Side chains at the interface of an acylphosphatase minibinder

The target is an acylphosphatase from Hyphomicrobiales. Its sequence is: MTDRAIVHVTVRGRVQGVGYRAWVEDQAILNGLDGWVRNRSDGSVEALFEGPSDDVAAMVAACRMGPPSARVDAVTANPATSDQLKPRQPGGTFSVLPTL

The binding site spans a helix, where acidic and amide side chains lie among hydrophobic ones, and a neighbouring loop with two consecutive prolines. The binder has 91 residues and faces this site with its second and third helices. It starts as: SRLARALIEAFREALRGYEARARNIDGYPIEATMRELRDLIQGHMKLGYALKDLGMLEDPELFRAYEEGYKTGNALYRRFKARAKELARAQ

Computed backbone of the complex, before any changes:
């Protein structure tokens, strides 16, 4: 029986305009994770991942690398709550949200 | 380099097998096919990190070949996943 986790992630660096959000979406779908990703107006990428805790941890680790075109300077990850999932589309679909 | 190009082409050749399966999608075990394709795509991503560390993705032809493979693989995975969702909804 695998524990589930919800983790909020902020990624800083050259991470906008380099395919980072598309990469996050592809990886989340590939690994069966729920959640969402969006750009922030401060230049960072923000994401929320929900799924089996080992898979979420692996996704967070992957965010430190990103796609080859990105330069990731920092990843901040914190536990999150189910209320933070509400922006995503229901039914387990990972969502790309509008910029905030 | 010749080795980097060969590795990317081997991945793309493997994808052609899954493209063929997608044309007869109901003739294959969907969950096992998805697991195999996921593992293949993850291996390609690990190759990409290695090529980046070696500076090889500064070659635009190599970068485009790598990126095209990655995009093709994920598009294909989404086709299988969409079918799996259809089957789950039908219960």
């Amino acid at each position: 029986m695998t524990d589930r986790a919800i983790v909020h992630v902020t990624v800083r660096g050259r991470v906008q305009g380099v395919g980072y959000r598309a990469w996050v979406e592809d990886q989340a779908i590939l690994n069966g994770l729920d959640g969402w990703v969006r750009n922030r107006s401060d230049g960072s990428v923000e994401a929320l991942f929900e799924g089996p805790s080992d898979d979420v941890a692996a996704m967070v680790a992957a965010c430190r690398m990103g796609p080859p075109s990105a330069r990731v300077d920092a990843v901040t990850a914190n536990p999150a709550t189910s209320d933070q999932l509400k922006p995503r589309q229901p039914g387990g679909t990972f969502s790309v949200l509008p910029t905030l | 380099s010749r080795l980097a190009r060969a590795l990317i082409e081997a991945f793309r050749e493997a994808l052609r097998g899954y493209e063929a399966r997608a044309r007869n999608i109901d003739g294959y075990p969907i969950e096992a096919t998805m697991r195999e394709l996921r593992d293949l795509i993850q291996g390609h991503m690990k190759l990409g990190y290695a090529l980046k560390d070696l500076g090889m993705l500064e070659d635009p032809e190599l970068f485009r070949a790598y990126e095209e493979g990655y995009k093709t693989g994920n598009a294909l995975y989404r086709r299988f996943k969409a079918r799996a969702k259809e089957l789950a909804r039908a219960q």

All structures and binding effects described here are predicted by computation, and none was measured in a laboratory. Each design is made from the best design so far and compared with it. Target residues are always marked as such, and all others belong to the binder.

Problem: In helix 2, Arg38 rests against target Leu30, and in helix 3, Tyr66 lies against target Pro68. What follows from changing Arg38 to His and Tyr66 to Trp?

Solution: Predicted affinity is higher, and both changes are kept. His38 holds on to target Leu30 and adds a hydrogen bond to target Asn31, while Trp66 stays on target Pro68. Nearby, Gln42 switches its hydrogen bond from target Asn31 to target Gln27, and Met45 trades target Gln27 for target Pro68. The rearranged hydrogen bonds or the broader ring against the proline could each explain the gain.

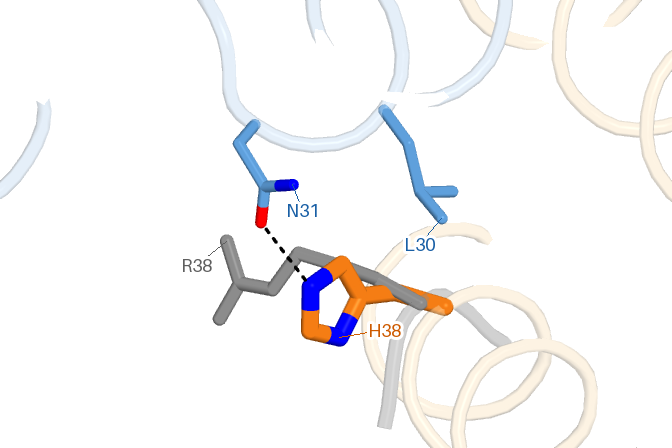
Arg38 to His beside target Leu30 and Asn31, with the old side chain in gray, the new one in orange and target residues in blue. Each close-up shows one of several predicted models, with close polar atoms joined by dashes; the discussion ignores those that don't recur across predictions.

Problem: Leu57, in the loop between helices 2 and 3, also touches target Pro68. What does Leu57 to Met do?

Solution: The change is predicted to be beneficial and is carried forward. Met57 touches the same proline, so the contacts alone do not explain the result. Its flexible, unbranched chain may fit the ring more closely.

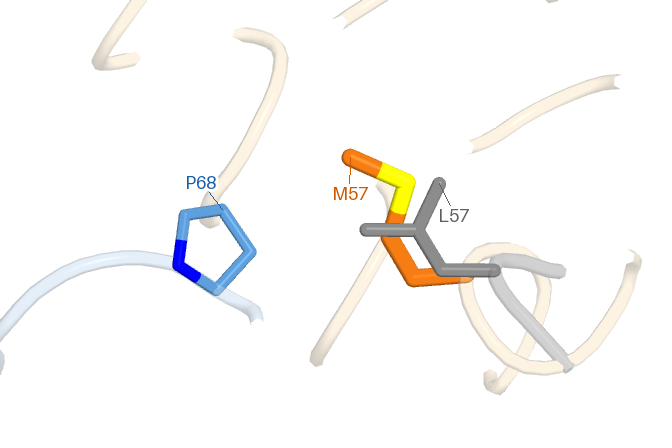
Leu57 to Met beside target Pro68.

Problem: Ile41 in helix 2 meets target Leu30, and Asn74 in helix 3 meets target Asp26. How does a design with Ile41 to Pro and Asn74 to Leu fare?

Solution: It underperforms by a wide margin in silico. The binder sits differently, with Leu74 on target Leu30 and Pro41 making no lasting contact. Proline lacks the backbone hydrogen that a helix needs, so a distorted helix 2 is a likely cause, though Leu74 may contribute.

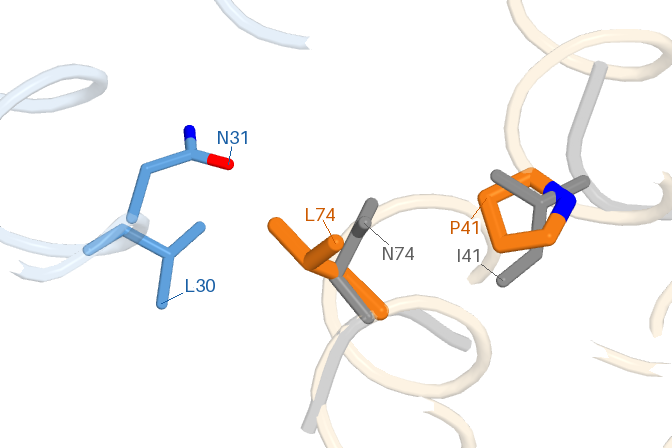
Asn74 to Leu and Ile41 to Pro near target Leu30 and Asn31, with the old binder laid onto the new pose.

Problem: In helix 2, Met45 lies against target Trp23 and Pro68. Lys52 touches that proline too and hydrogen bonds to the backbone of target Pro68 and Ala70. What comes of Met45 to Glu with Lys52 to Arg?

Solution: Predicted affinity is far lower. The binder cannot be placed reliably, so its new contacts are unknown. Glutamate probably pays a price for bringing charge between hydrophobic rings, and the bulkier tip of arginine may not fit where lysine did.

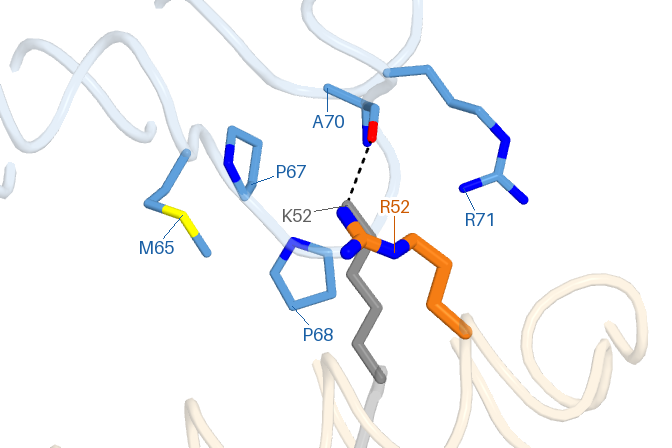
Lys52 to Arg with target Met65, Pro67, Pro68, Ala70 and Arg71.

Problem: Phe63 in helix 3 leans on target Ser69. What is the effect of Phe63 to Ile?

Solution: This change is predicted to be strongly deleterious. Ile63 contacts target Pro68 instead. Among other rearrangements, Met45 leaves target Trp23 and Tyr49 loses its hydrogen bond to the backbone of target Gly66. A flat ring at position 63 may seat the binder against the target loop in a way that a branched chain cannot.

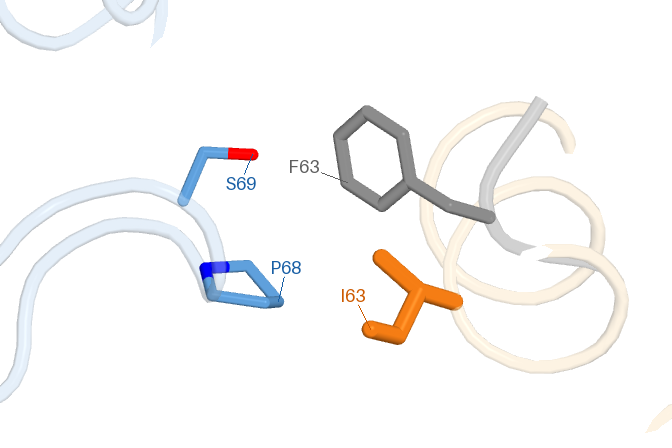
Phe63 to Ile beside target Pro68 and Ser69.

Problem: Asn74 touches target Asp26, while Ala82, further along helix 3, has no regular partner on the target. What happens with Asn74 to Met and Ala82 to Arg?

Solution: The design outperforms the best design so far in silico and takes its place. Met74 spans target Asp26 and Leu30, while Arg82 makes no consistent contact. Tyr49 gains target Pro68 and Tyr70 gains a hydrogen bond to target Asp26, although some contacts go, including the bond from His38 to target Asn31. The hydrophobic reach of methionine is a plausible cause, but an indirect effect of Arg82 cannot be excluded.

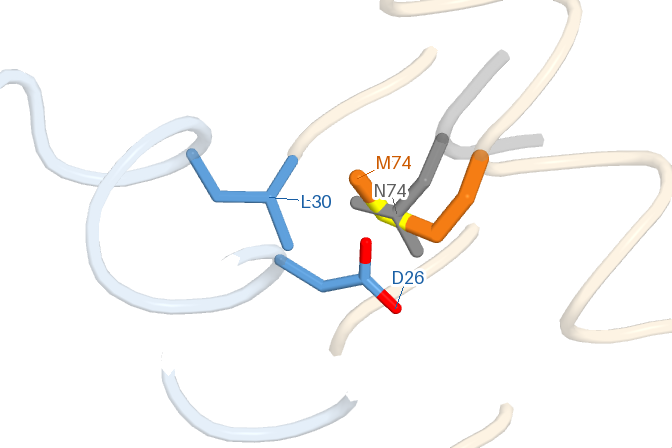
Asn74 to Met beside target Asp26 and Leu30.

Problem: Gly48 in helix 2 just grazes target Pro68, and Tyr77 in helix 3 covers target Ile29 and Leu30. How do Gly48 to Val and Tyr77 to Ile work out?

Solution: Together they are predicted to be highly deleterious, and no dependable binding arrangement emerges. Valine may crowd a spot where the two proteins come close, while isoleucine probably covers less of the target helix than tyrosine does.

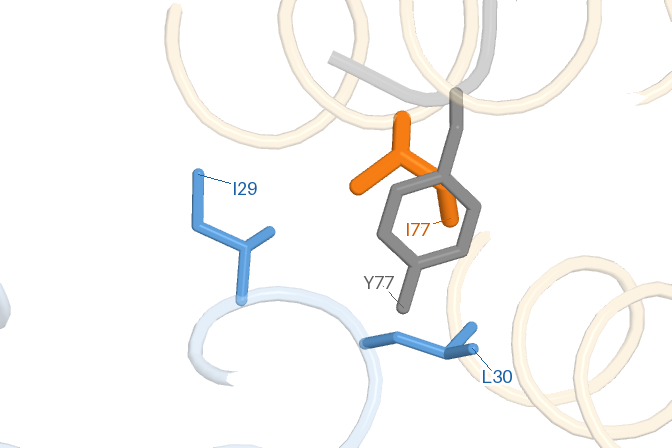
Tyr77 to Ile beside target Ile29 and Leu30.

Problem: Lys52 bonds to the backbone of target Pro68 and Ala70, and Met74 lies across target Asp26 and Leu30. What results from Lys52 to Glu and Met74 to Ile?

Solution: Predicted affinity is much lower. Ile74 retains both partners, but Glu52 makes neither hydrogen bond and only brushes target Pro68, which Met45 and Tyr49 also lose. Glutamate cannot donate hydrogen bonds to backbone carbonyls, making position 52 the likelier source of the loss.

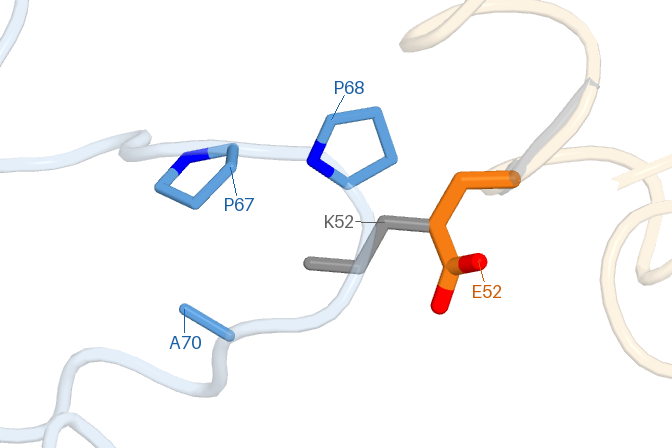
Lys52 to Glu with target Pro67, Pro68 and Ala70.

Problem: In helix 3, Phe63 contacts target Ser69, and Tyr70 both touches and hydrogen bonds to target Asp26. What about Phe63 to Val with Tyr70 to Leu?

Solution: In silico, the design underperforms severely. Both new side chains scarcely reach the old partners, and the hydrogen bond to target Asp26 disappears. These smaller aliphatic groups seem too short to bridge the gap that the rings filled.

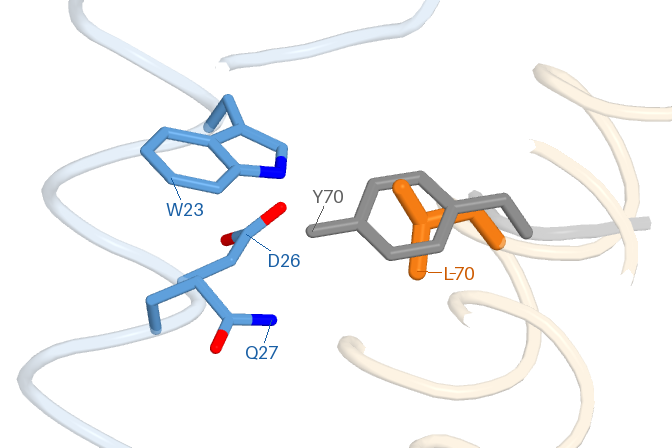
Tyr70 to Leu with target Trp23, Asp26 and Gln27.

Problem: Tyr49 in helix 2 sits against target Met65 and Pro68 and hydrogen bonds to the backbone of target Gly66. Lys81 in helix 3 bonds to the backbone of target Ile29. Where do Tyr49 to Arg and Lys81 to Met lead?

Solution: They lead to lower predicted affinity. Arg49 keeps only target Met65, and Met81 touches target Ile29 without bonding to it. Each change gives up a hydrogen bond to the target backbone, so either could be responsible.

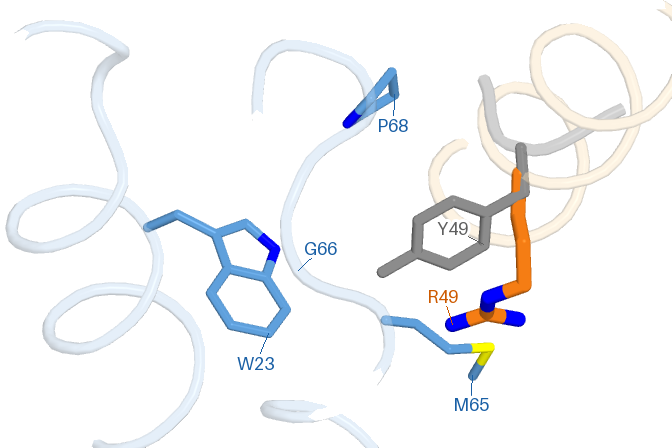
Tyr49 to Arg with target Trp23, Met65, Gly66 and Pro68.

Problem: Tyr49 engages target Met65, Gly66 and Pro68, while Tyr77 rests on target Ile29 and Leu30. What is predicted for Tyr49 to Phe and Tyr77 to Met?

Solution: The pair is predicted to be strongly deleterious. Phe49, lacking the hydroxyl, loses the bond to target Gly66 and keeps only target Met65. Met77 keeps only target Leu30. The binder's hold probably loosens on the target's loop and helix at once.

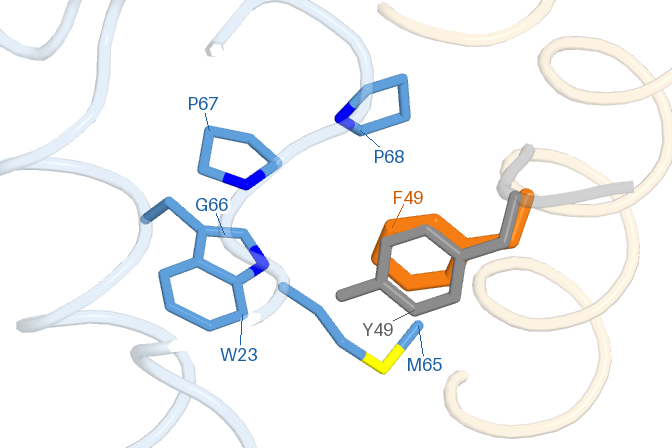
Tyr49 to Phe with target Trp23, Met65, Gly66, Pro67 and Pro68.

Problem: Arg78 in helix 3 forms salt bridges with target Glu25 and Asp26, and Tyr49 meets target Met65, Gly66 and Pro68. How does the binder respond to Tyr49 to Leu and Arg78 to Lys?

Solution: It underperforms greatly in silico. The binder shifts, bringing Leu49 against target Ala61, Arg64 and Met65, and Lys52 loses its bond to target Pro68. Lys78 pairs with target Asp26 alone. The tyrosine hydroxyl and the broad charged tip of arginine may both help keep the binder aligned.

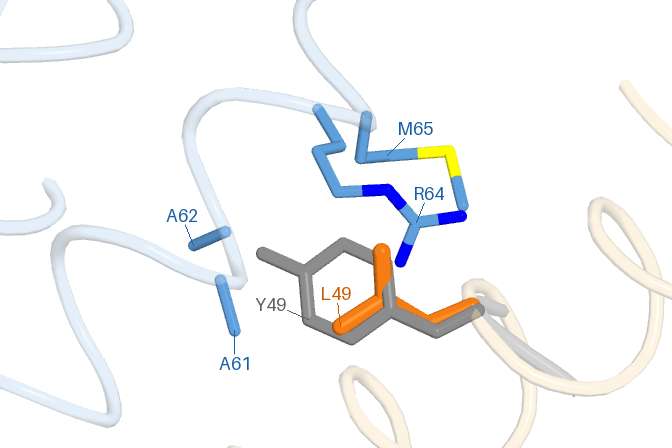
Tyr49 to Leu with target Ala61, Ala62, Arg64 and Met65, the old binder laid onto the new pose.

Problem: His38 lies on target Leu30, and Tyr70 hydrogen bonds to target Asp26. What do His38 to Gln and Tyr70 to Asn bring?

Solution: Predicted affinity is far lower. Gln38 hydrogen bonds to the backbone of target Leu30 in place of the packing contact, and Asn70 hardly reaches target Asp26. As with leucine, position 70 may be too short, though the loss of the histidine ring could also matter.

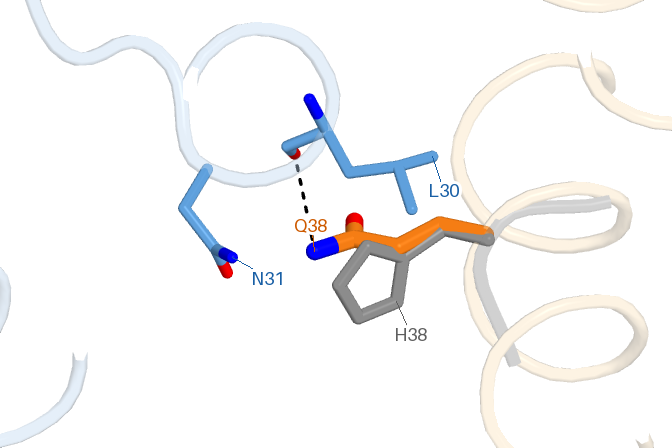
His38 to Gln beside target Leu30 and Asn31.

Problem: Gly48 makes only glancing contact with target Pro68. What does Gly48 to Ile do on its own?

Solution: The change is predicted to be severely deleterious. Ile48 finds no stable partner, Met45 loses target Trp23 and Pro68, and Lys52 loses its bond to target Ala70, although a few contacts form elsewhere. Bulk here probably props helix 2 away from the target, which would also fit the design containing Val48.

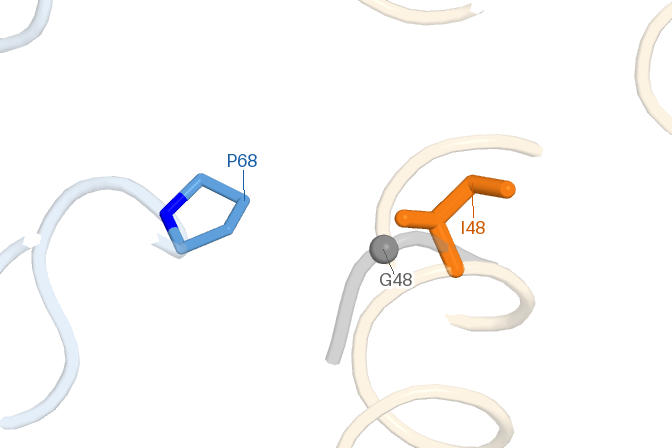
Gly48 to Ile beside target Pro68.

Problem: Tyr77 covers target Ile29 and Leu30, and Arg78 pairs with target Glu25 and Asp26. How does Tyr77 to Thr with Arg78 to Gly compare?

Solution: This design markedly underperforms the best design so far in silico. Thr77 only skims target Leu30, and Gly78 has no side chain to form salt bridges. Lost hydrophobic cover and lost charge pairing may both count, and glycine could also weaken helix 3.

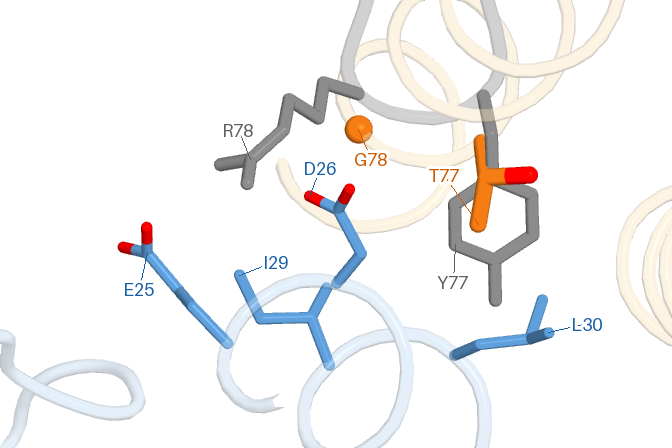
Tyr77 to Thr and Arg78 to Gly with target Glu25, Asp26, Ile29 and Leu30.

Problem: Phe63 rests against target Ser69. What follows from Phe63 to Tyr?

Solution: The change is predicted to be neutral, and Phe63 stays. Tyr63 makes the same contact, with no new hydrogen bond to the target. Set beside the isoleucine and valine designs, this suggests that the aromatic ring is what matters here.

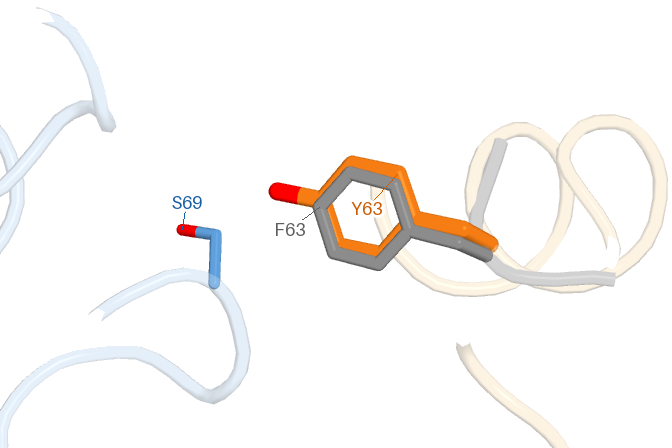
Phe63 to Tyr beside target Ser69.

Problem: Tyr49 bonds to the backbone of target Gly66, Lys52 bonds to that of target Pro68 and Ala70, and both touch the proline. What happens with Tyr49 to Arg and Lys52 to Leu?

Solution: Predicted affinity is much lower. Arg49 touches only target Met65, and Leu52 has no persistent contact. The drop exceeds that of the earlier Arg49 design, hinting that Lys52 matters more than Lys81, though neither was changed alone.

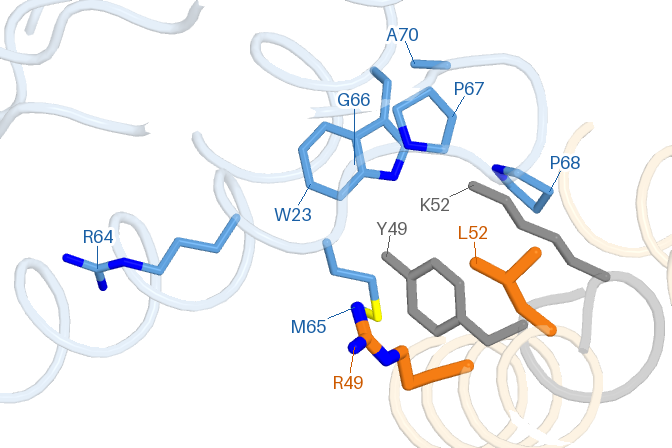
Tyr49 to Arg and Lys52 to Leu with target residues including Trp23, Met65, Gly66, Pro68 and Ala70.

Problem: His38 contacts target Leu30, and Lys52 holds the backbone of target Pro68 and Ala70. What is the result of His38 to Leu and Lys52 to Gly?

Solution: The design underperforms heavily in silico, and its position on the target is too uncertain to assign contacts. Glycine removes the lysine's hydrogen bond donor and may loosen helix 2, but the share due to Leu38 is unknown.

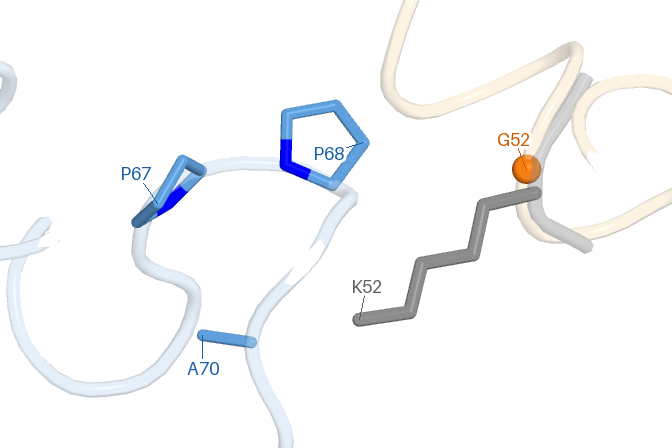
Lys52 to Gly with target Pro67, Pro68 and Ala70, the variant laid onto the earlier design's pose.

The best design overall combines Arg38 to His, Leu57 to Met, Tyr66 to Trp, Asn74 to Met and Ala82 to Arg. Its predicted affinity is far higher than that of the start, and its interface is modelled with confidence. Its sequence is: SRLARALIEAFREALRGYEARARNIDGYPIEATMRELHDLIQGHMKLGYALKDLGMMEDPELFRAWEEGYKTGMALYRRFKRRAKELARAQ

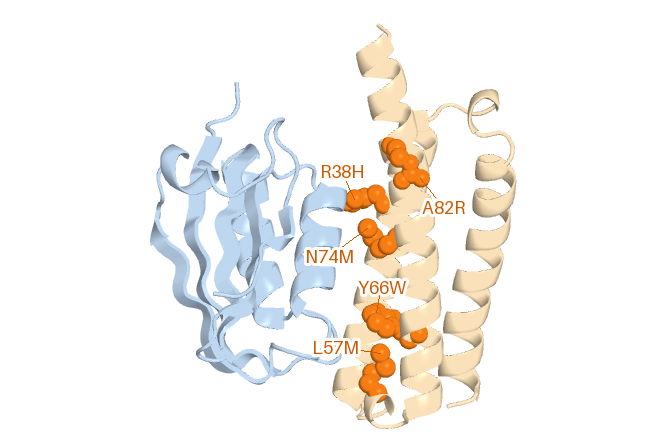
The whole final complex, with the target in pale blue, the binder in pale orange and side chains that differ from the start as orange spheres.

At the target loop, the predictions favor surrounding target Pro68 with methionines and aromatic rings: Met45, which also reaches target Trp23, along with Tyr49, Met57 and Trp66. They favor hydrogen bonds from Tyr49 and Lys52 to the loop's backbone, Phe or Tyr at position 63 against target Ser69, and glycine at position 48, where space appears tight.

Along the target helix, they favor covering target Leu30 with His38, Ile41, Met74 and Tyr77. Polar side chains border that patch: Gln42 bonds to target Gln27, Tyr70 to target Asp26 and Lys81 to the backbone of target Ile29, while Arg78 pairs with target Glu25 and Asp26.

The clearest things to avoid, each seen in a single change, are a bulky residue such as isoleucine at position 48 and loss of the ring at position 63. From paired changes, where the cause is less certain, the predictions also favor keeping Lys52, Arg78 and the tyrosines at 49, 70 and 77, and avoiding proline within helix 2 or a negative charge at position 45.